The target is a DUF4377 domain-containing protein from the bacterial genus Segatella, and the sequence here may be one domain of it. "DUF" marks a domain of unknown function.

Target sequence: MFASCLNDDDEPKDKQKTVTLYVSATTGERTGMTGTPHECMLIKEKGEKTWEPCEFNGIKGFTYEKGYEYELLATKTIYANPPADGSSYDYTLIKVVSKMAKGNE

The site combines strand residues (Arg30, Glu52, Pro53, Tyr89, Asp90) with loops around Thr31 to Met33, Glu48 to Glu55 and Tyr79 to Ser88. It is chemically mixed. Glu48, Glu52, Glu55, Asp85 and Asp90 are acidic, Arg30 is basic, and Met33, Pro82 and Ala84 offer nonpolar surface. Gly86 presents backbone.

The binder is a 70-residue helical minibinder. Its first helix, the loop after it and the start of the second helix make most of the contacts, with a few more from a later loop and the last helix.

Starting binder: SNYNFEIDEEALKEFRREYRDFGGLFKKIVKLAKKLGPEEAYRVLKKKYPKYLSPLKLILKIIRKNAKKQ

The predicted pose of the binder on its target:
């Protein structure tokens, strides 16, 4: 079918696919290289079991508001040869499917 | 020569929680470690990317752990 000419074994190419992302009303933390934690979104691709940290600017075109739970439609770009200081993938917002205020406590 | 191992999804998630921005580095060391072994791959990439020591150390730990599972 698609012997993806991506051919991870010789000349792989970037891939794109459309995904549904859930964004939590509550935030999480990332530490990174500095060892100093900072606040970030928590996101989850539909079908995944666990939430992952995502920088507030980590979904292009999306402006996060704490206290709201989101469902997003987004393009996921999976990089064949990311730079050493780059993510293996990125998200770009297609649209906000829903934005619901959580009963904050 | 070739060093046979696979990185499971839980190890990848552990890395991404702290160092998602270094996914490219992860891919580079894994590819090199399959050819040279984890220690030599680490040594080579440490010289090339001395600023990225912290993520490199975590990746080496992950590769060592997963290589023993194989």
């Amino acid at each position: 079918m698609f012997a993806s000419c991506l051919n991870d074994d010789d000349e792989p190419k970037d891939k794109q696919k459309t995904v549904t992302l859930y964004v939590s009303a509550t935030t999480g933390e990332r530490t990174g290289m500095t060892g100093t934690p900072h606040e970030c979104m928590l996101i989850k691709e539909k079908g995944e079991k666990t939430w992952e940290p995502c920088e507030f600017n980590g979904i292009k075109g999306f402006t996060y508001e704490k206290g709201y739970e989101y469902e997003l439609l987004a393009t996921k770009t999976i990089y064949a040869n990311p730079p050493a200081d780059g993510s293996s993938y990125d998200y770009t917002l297609i649209k906000v499917v829903s934005k619901m205020a959580k009963g904050n406590e | 020569s070739n060093y046979n191992f696979e990185i499971d999804e839980e190890a990848l998630k552990e890395f991404r929680r702290e160092y998602r921005d270094f996914g490219g580095l992860f891919k580079k060391i894994v590819k090199l470690a399959k050819k040279l072994g984890p220690e030599e791959a680490y040594r080579v990439l440490k010289k090339k990317y001395p600023k990225y020591l912290s993520p490199l150390k975590l990746i080496l730990k992950i590769i060592r752990k997963n290589a023993k599972k194989q």

The structures and the outcomes below all come from a prediction model; no assay has measured any of this binding. Each step is compared with the parent, the best design so far.

## Step 1: Tyr19 to Arg, Phe22 to Tyr

Carrying Tyr19 to Arg and Phe22 to Tyr, the binder is probably a much weaker binder than the parent. Both positions are in the loop after helix 1. In the parent, Tyr19 lies against target Gly32 and Met33, and Phe22 against Met33 and Asp85. The model does not place the variant with confidence, so its new contacts are unknown. A likely reason is that both mutations add polarity beside nonpolar Met33. The parent stays.

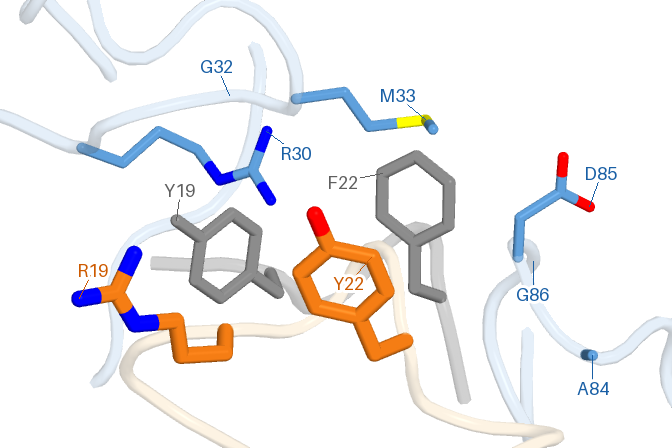
Close-up of Tyr19 to Arg and Phe22 to Tyr, with the old side chains gray, the new ones orange and target residues, including Gly32, Met33 and Asp85, blue. Dashes in these pictures mark polar contacts in a single prediction; the text counts only contacts that most of the models share.

## Step 2: Tyr19 to Thr, Asp21 to Glu, Gly23 to Ala

Carrying Tyr19 to Thr, Asp21 to Glu and Gly23 to Ala, the binder is, in relation to the parent, severely impaired in predicted binding. Tyr19 covers target Gly32 and Met33. Asp21 forms a salt bridge with Arg30, sits near like-charged Glu55, and pairs backbone to backbone with Gly86, as does Gly23 at the start of helix 2. The variant has no reliable pose. Threonine is much smaller than tyrosine, which may cost cover over Met33, but the three mutations cannot be separated. The parent stays.

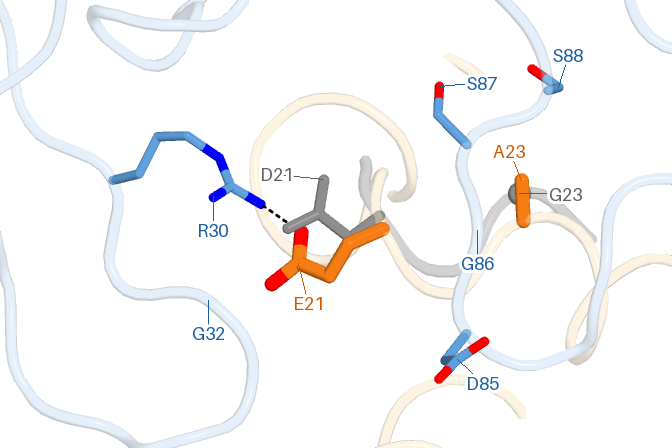
Close-up of Asp21 to Glu and Gly23 to Ala, with target residues Arg30, Asp85 and Gly86.

## Step 3: Arg16 to Leu, Tyr49 to Arg

Scored the Arg16 to Leu, Tyr49 to Arg variant; verdict: strongly detrimental to predicted binding. On helix 1, Arg16 forms a salt bridge with target Glu52 and rests on Tyr89. Tyr49, in a later loop, contacts Ala84. How the variant would sit is unclear from the model. Leucine has no charge to offer Glu52, a plausible part of the loss, though the change at 49 may matter as much. The parent stays.

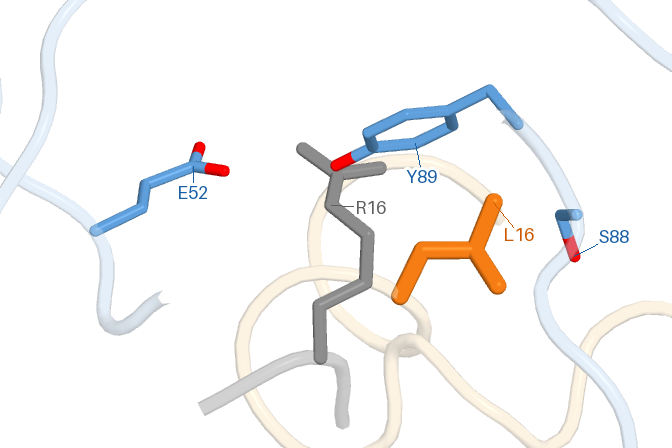
Close-up of Arg16 to Leu, with target residues Glu52, Ser88 and Tyr89.

## Step 4: Arg20 to Tyr, Gly24 to Leu

Carrying Arg20 to Tyr and Gly24 to Leu, the binder is probably a far weaker binder than the parent. Arg20, in the loop, stacks against target Tyr89, and Gly24, in helix 2, makes a backbone-to-backbone hydrogen bond with Gly86. The model gives no trustworthy placement for the variant. Leucine brings bulk to a position that had no side chain, which may disturb the close approach to Gly86. The share due to Arg20 is unknown. The parent stays.

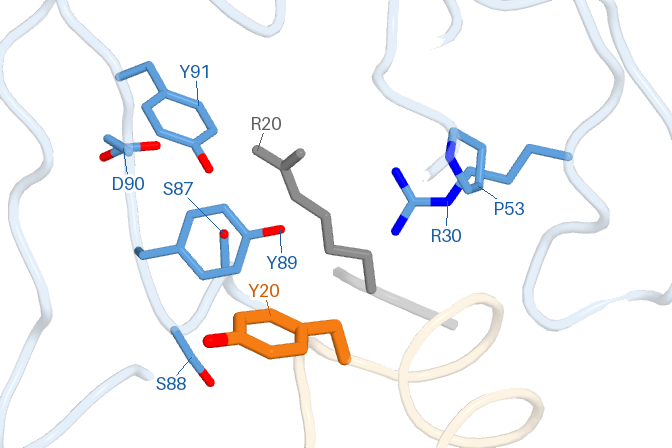
Close-up of Arg20 to Tyr, with target residues Ser87, Tyr89 and Asp90.

## Step 5: Asp21 to Tyr, Leu25 to Ile

Carrying Asp21 to Tyr and Leu25 to Ile, the binder is, relative to the parent, heavily impaired in predicted binding. Asp21 holds a salt bridge to target Arg30 and a backbone pairing with Gly86. Leu25, in helix 2, pairs through its backbone with Ala84 and also packs there. No dependable pose comes out for the variant. Tyrosine lacks the negative charge that answers Arg30, so that loss probably contributes. The parent stays.

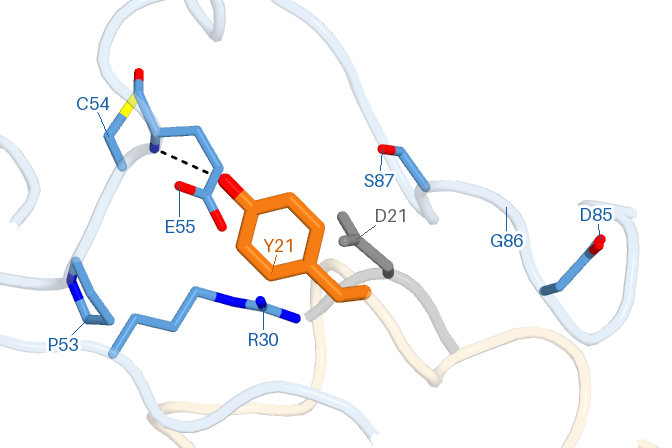
Close-up of Asp21 to Tyr, with target residues Arg30, Glu55 and Gly86.

## Step 6: Phe22 to Ala, Lys51 to Arg

Scored the Phe22 to Ala, Lys51 to Arg variant; verdict: strongly detrimental, as predicted. Phe22 fills space against target Met33 and Asp85, while Lys51, in the later loop, only grazes Met33. The variant's position on the target is uncertain. Alanine removes nearly all of the phenylalanine's nonpolar bulk, the likelier cause, since Lys51 does little and arginine keeps its charge. The parent stays.

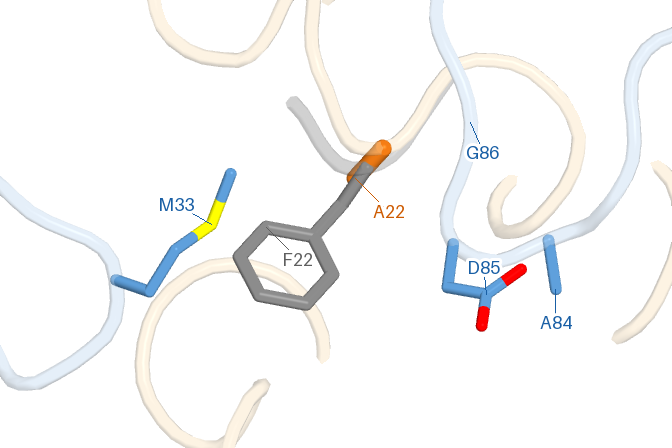
Close-up of Phe22 to Ala, with target residues Met33, Ala84 and Asp85.

## Step 7: Arg16 to His, Asp21 to Glu

Carrying Arg16 to His and Asp21 to Glu, the binder is probably a stronger binder than the parent. His16 still rests on target Tyr89 but gives up the salt bridge to Glu52. Neighboring Arg17 now makes that salt bridge, along with a backbone hydrogen bond to Arg30. Glu21 keeps the salt bridge to Arg30 and the backbone pairing with Gly86, and is no longer listed near Glu55. Arg20 gains a hydrogen bond to the backbone of Tyr89, while Lys27 loses one to the backbone of Ala80. The gain may come from acidic Glu52 still being matched by a positive charge while histidine keeps the aromatic contact. The two mutations are not separated. Both carry forward in the new parent.

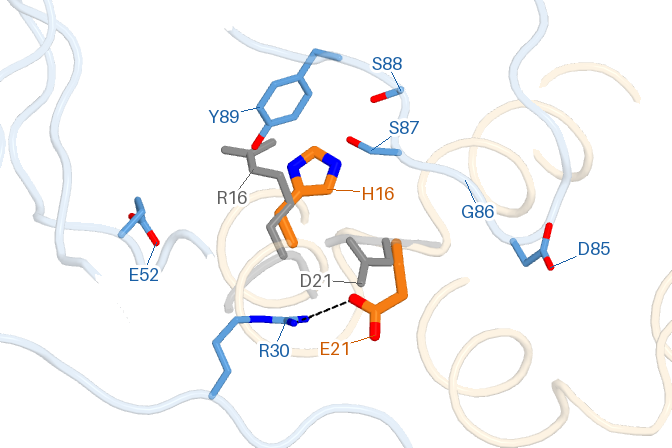
Close-up of Arg16 to His and Asp21 to Glu, with target residues Arg30, Glu52, Gly86 and Tyr89.

## Step 8: Arg17 to Asn, Gly23 to Thr, Gly24 to Phe

Carrying Arg17 to Asn, Gly23 to Thr and Gly24 to Phe, the binder is, in relation to the parent, severely impaired in predicted binding. Arg17 forms a salt bridge with target Glu52 and packs on Glu52 and Pro53. Both glycines pair through their backbones with Gly86. The variant cannot be placed with confidence. Asparagine is neutral and so cannot replace the salt bridge, but the added side chains at 23 and 24 could be equally to blame. The parent stays.

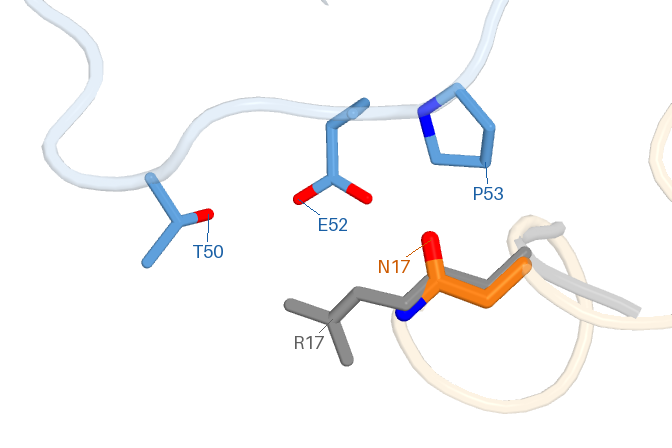
Close-up of Arg17 to Asn, with the variant laid onto the earlier design's pose beside target residues Thr50, Glu52 and Pro53.

## Step 9: Leu25 to Ile, Lys27 to Ala

Scored the Leu25 to Ile, Lys27 to Ala variant; verdict: detrimental to predicted binding. Ile25 still packs on target Ala84 but loses its backbone hydrogen bond there. Lys27, in helix 2, had packed on Pro82 and bonded to the backbone of Tyr79; Ala27 makes no lasting contact. Elsewhere, Phe22 leaves Asp85 and Glu21 again sits near like-charged Glu55. Alanine is probably too small to cover Pro82, though isoleucine may share the cost. The parent stays.

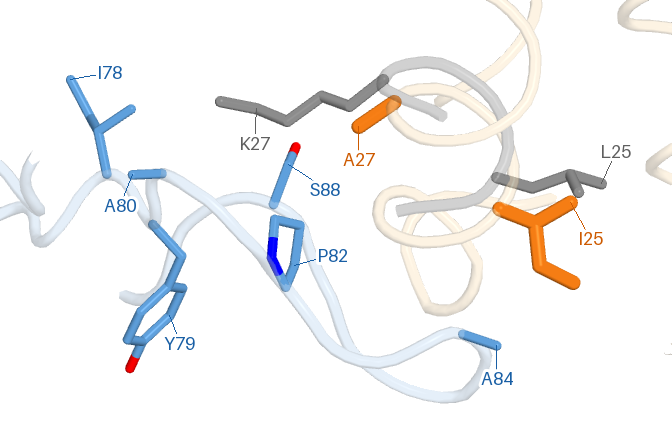
Close-up of Leu25 to Ile and Lys27 to Ala, with target residues Tyr79, Pro82 and Ala84.

## Step 10: Arg17 to Met, Gly23 to Asn

Carrying Arg17 to Met and Gly23 to Asn, the binder is probably a much weaker binder than the parent. The parent's Arg17 both packs on target Glu52 and Pro53 and forms a salt bridge with Glu52, while Gly23 pairs with the Gly86 backbone. The model is unsure where this variant sits. Methionine is long enough to pack but has no charge for Glu52, which may explain part of the drop. The change at Gly23 clouds the reading. The parent stays.

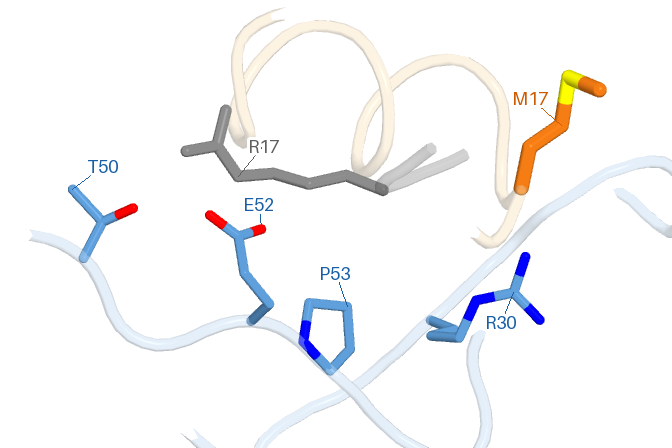
Close-up of Arg17 to Met, with the variant laid onto the earlier design's pose beside target residues Arg30, Glu52 and Pro53.

## Step 11: Glu18 to Arg, Leu36 to Ile

Carrying Glu18 to Arg and Leu36 to Ile, the binder is, in relation to the parent, improved in predicted binding. Position 18, on helix 1, keeps its backbone hydrogen bond to target Arg30 and its side-chain bond to the backbone of Gly32. Arg18 also packs on Gly32. Position 36, in helix 2, makes no lasting contact before or after. The longer arginine side chain may account for the extra packing, but an effect of Ile36 within the binder cannot be excluded. Both mutations carry forward.

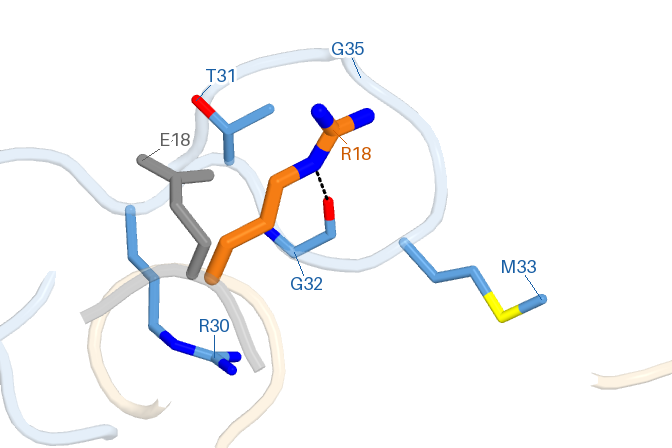
Close-up of Glu18 to Arg, with target residues Arg30, Gly32 and Met33.

## Step 12: Lys27 to Leu, Leu58 to Met, Asn66 to Glu

Scored the Lys27 to Leu, Leu58 to Met, Asn66 to Glu variant; verdict: beneficial to predicted binding. Leu27 gives up the lysine's hydrogen bond to the backbone of target Tyr79 but keeps its packing on Pro82. Arg18 loses its packing on Gly32. Positions 58 and 66, both in the last helix, have no steady target contact in either design. Nonpolar leucine plausibly suits Pro82, though the other two mutations may also help. All three carry forward.

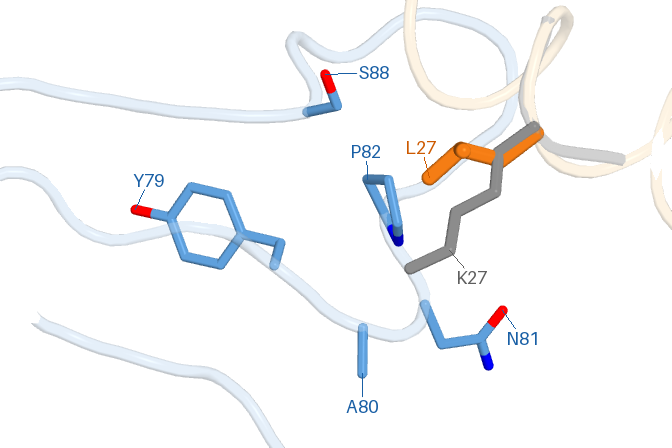
Close-up of Lys27 to Leu, with target residues Tyr79, Ala80 and Pro82.

## Step 13: Ser54 to Lys, Lys65 to Glu

Carrying Ser54 to Lys and Lys65 to Glu, the binder is probably no different a binder from the parent. Both positions are in the last helix and neither has a steady contact in the parent. Lys54 only skims target Met33, and Glu65 touches nothing. With so little altered at the interface, a flat result is unsurprising. The parent stays.

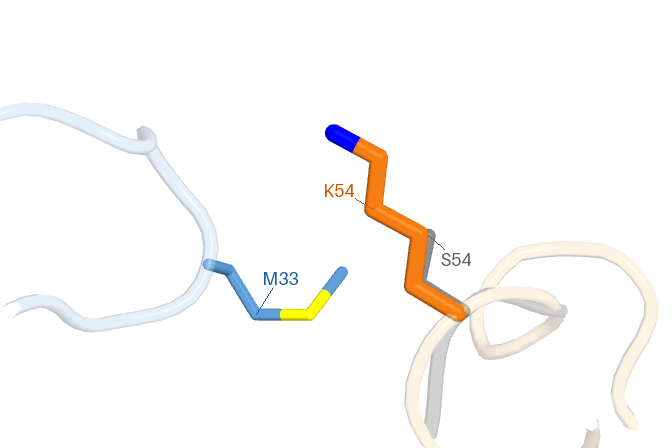
Close-up of Ser54 to Lys, with target residue Met33.

## Step 14: Arg18 to His, Arg20 to His

Carrying Arg18 to His and Arg20 to His, the binder is, in relation to the parent, impaired in predicted binding. His18 keeps the backbone hydrogen bond to target Arg30. In the parent, Arg20 packs on Ser87 and Tyr89, bonds to both the side chain and the backbone of Tyr89, and forms a salt bridge with Asp90. His20 keeps only the packing on Tyr89 and adds a hydrogen bond to Ser87. Histidine is shorter and often neutral, which fits the lost salt bridge. The parent stays.

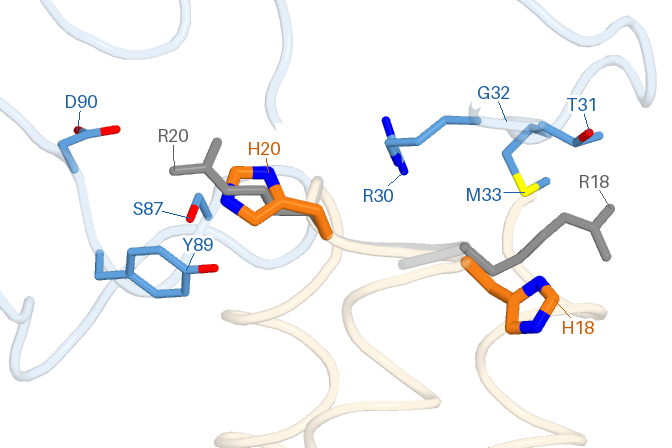
Close-up of Arg18 to His and Arg20 to His, with target residues Arg30, Ser87, Tyr89 and Asp90.

## Step 15: Leu25 to Ile, Tyr52 to Ile

Scored the Leu25 to Ile, Tyr52 to Ile variant; verdict: strongly detrimental, by prediction. Ile25 keeps both the backbone pairing and the packing at target Ala84. Tyr52, in the later loop, packs on Asp85 and hydrogen-bonds to it; Ile52 loses both and merely brushes Met33. Arg20 also lets go of Ser87. Isoleucine has no polar group for Asp85, so position 52 is the likelier source of the loss. The parent stays.

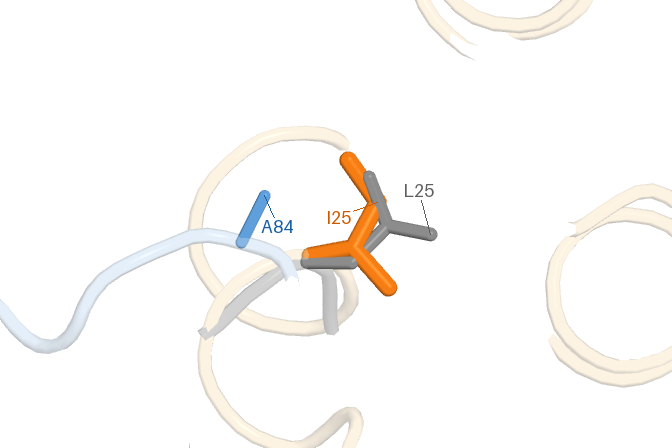
Close-up of Leu25 to Ile, with target residue Ala84.

## Step 16: Arg20 to Asn, Phe22 to Ile

Carrying Arg20 to Asn and Phe22 to Ile, the binder is probably a weaker binder than the parent. Asn20 keeps a hydrogen bond to target Tyr89 but loses the packing, the backbone bond there and the salt bridge with Asp90. Ile22 still packs on Met33 and Asp85. Tyr52 loses its contacts with Asp85, and Glu9 comes near like-charged Glu48. New contacts from His16 and Leu27 to Ser88 do not appear to compensate. Losing the positive charge opposite Asp90 is a plausible cause. The parent stays.

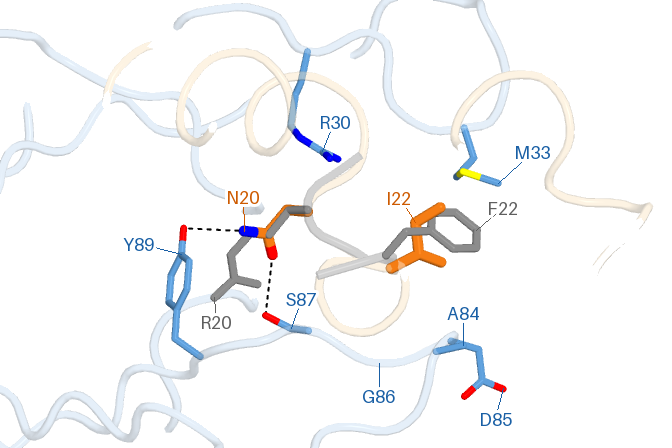
Close-up of Arg20 to Asn and Phe22 to Ile, with target residues Met33, Asp85, Ser87 and Tyr89.

## Step 17: Gly24 to Asp, Leu27 to Ile, Lys28 to Gln

Carrying Gly24 to Asp, Leu27 to Ile and Lys28 to Gln, the binder is, in relation to the parent, severely impaired in predicted binding. All three positions are in helix 2: Gly24 pairs with the backbone of target Gly86, Leu27 packs on Pro82 and Lys28 on Ala84. The variant's pose is not reliable. Aspartate puts a negative charge near Asp85, a possible reason, but nothing isolates it from the other two mutations. The parent stays.

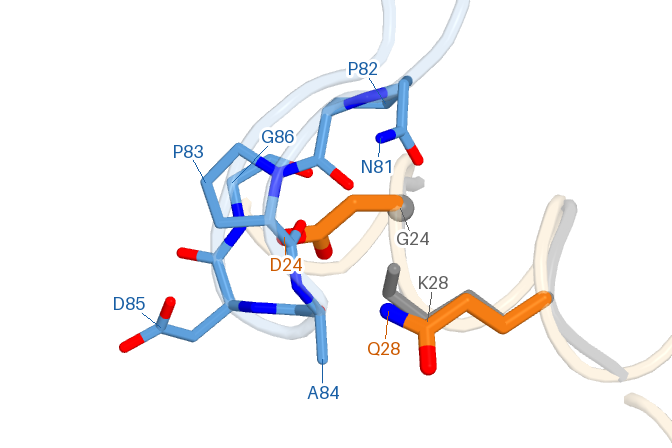
Close-up of Gly24 to Asp and Lys28 to Gln, with the variant laid onto the earlier design's pose beside target residues Ala84, Asp85 and Gly86.

## Step 18: His16 to Arg, Arg18 to Glu

Scored the His16 to Arg, Arg18 to Glu variant; verdict: detrimental to predicted binding. These mutations restore the starting residues at both positions. Arg16 regains a salt bridge with target Glu52, adds a hydrogen bond to Tyr89 and still packs there, and Glu18 keeps its backbone bond to Arg30. However, Arg17 loses its salt bridge with Glu52, and Arg20 loses its salt bridge with Asp90 and its packing on Ser87. Arg16 may simply take Glu52 from Arg17, leaving little net gain. The parent stays.

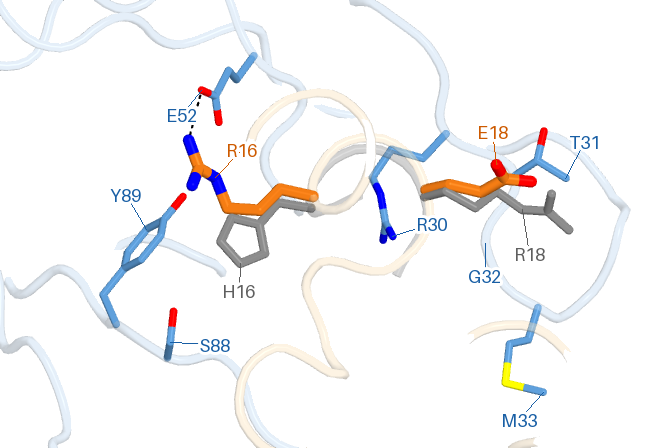
Close-up of His16 to Arg and Arg18 to Glu, with target residues Arg30, Glu52 and Tyr89.

## The final design

The best design is the one from step 12. It carries His16, Arg18, Glu21, Leu27, Ile36, Met58 and Glu66, and is predicted to bind much more strongly than the start, with a confident modelled interface.

Final binder: SNYNFEIDEEALKEFHRRYREFGGLFLKIVKLAKKIGPEEAYRVLKKKYPKYLSPLKMILKIIRKEAKKQ

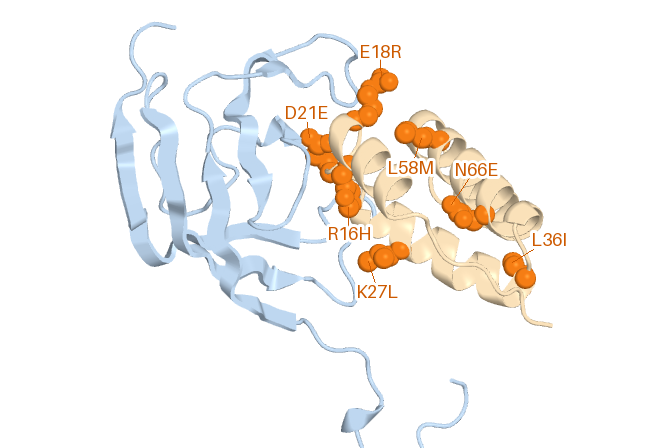
The whole final complex, with the target pale blue, the binder pale orange and the side chains that differ from the start shown as orange spheres.

## What this target wants from a binder

The predictions favor positive charge facing the acidic patches. Arg17 serves Glu52 and Arg20 serves Asp90 and Tyr89. Every replacement tried at either position comes out worse, though always alongside another mutation. At 16, histidine against Tyr89 does better than arginine in the sets tested, perhaps because it leaves Glu52 to Arg17. At 18, arginine is favored over glutamate and histidine, with the same caution about paired mutations.

Position 21 needs a negative charge for Arg30. Glutamate appears in both a losing and a winning set, so it is tolerated at least in the right company.

For the nonpolar surface, the predictions favor keeping Tyr19 and Phe22 near Met33, Leu27 on Pro82, and Leu25 and Tyr49 at Ala84. Isoleucine at 25 appears only in losing sets, even where its contacts survive, so its own effect is open. Tyr52 seems valuable for offering both packing and a hydrogen bond to Asp85.

Gly23 and Gly24 are best left alone. Every set that adds a side chain at either one falls far behind, although none tests a glycine by itself. Also best avoided are neutral side chains at 17 and 20, and small ones at 22 and 27. Lys13 and Pro55 contact Glu48 and Met33 but are never varied, so their importance remains untested.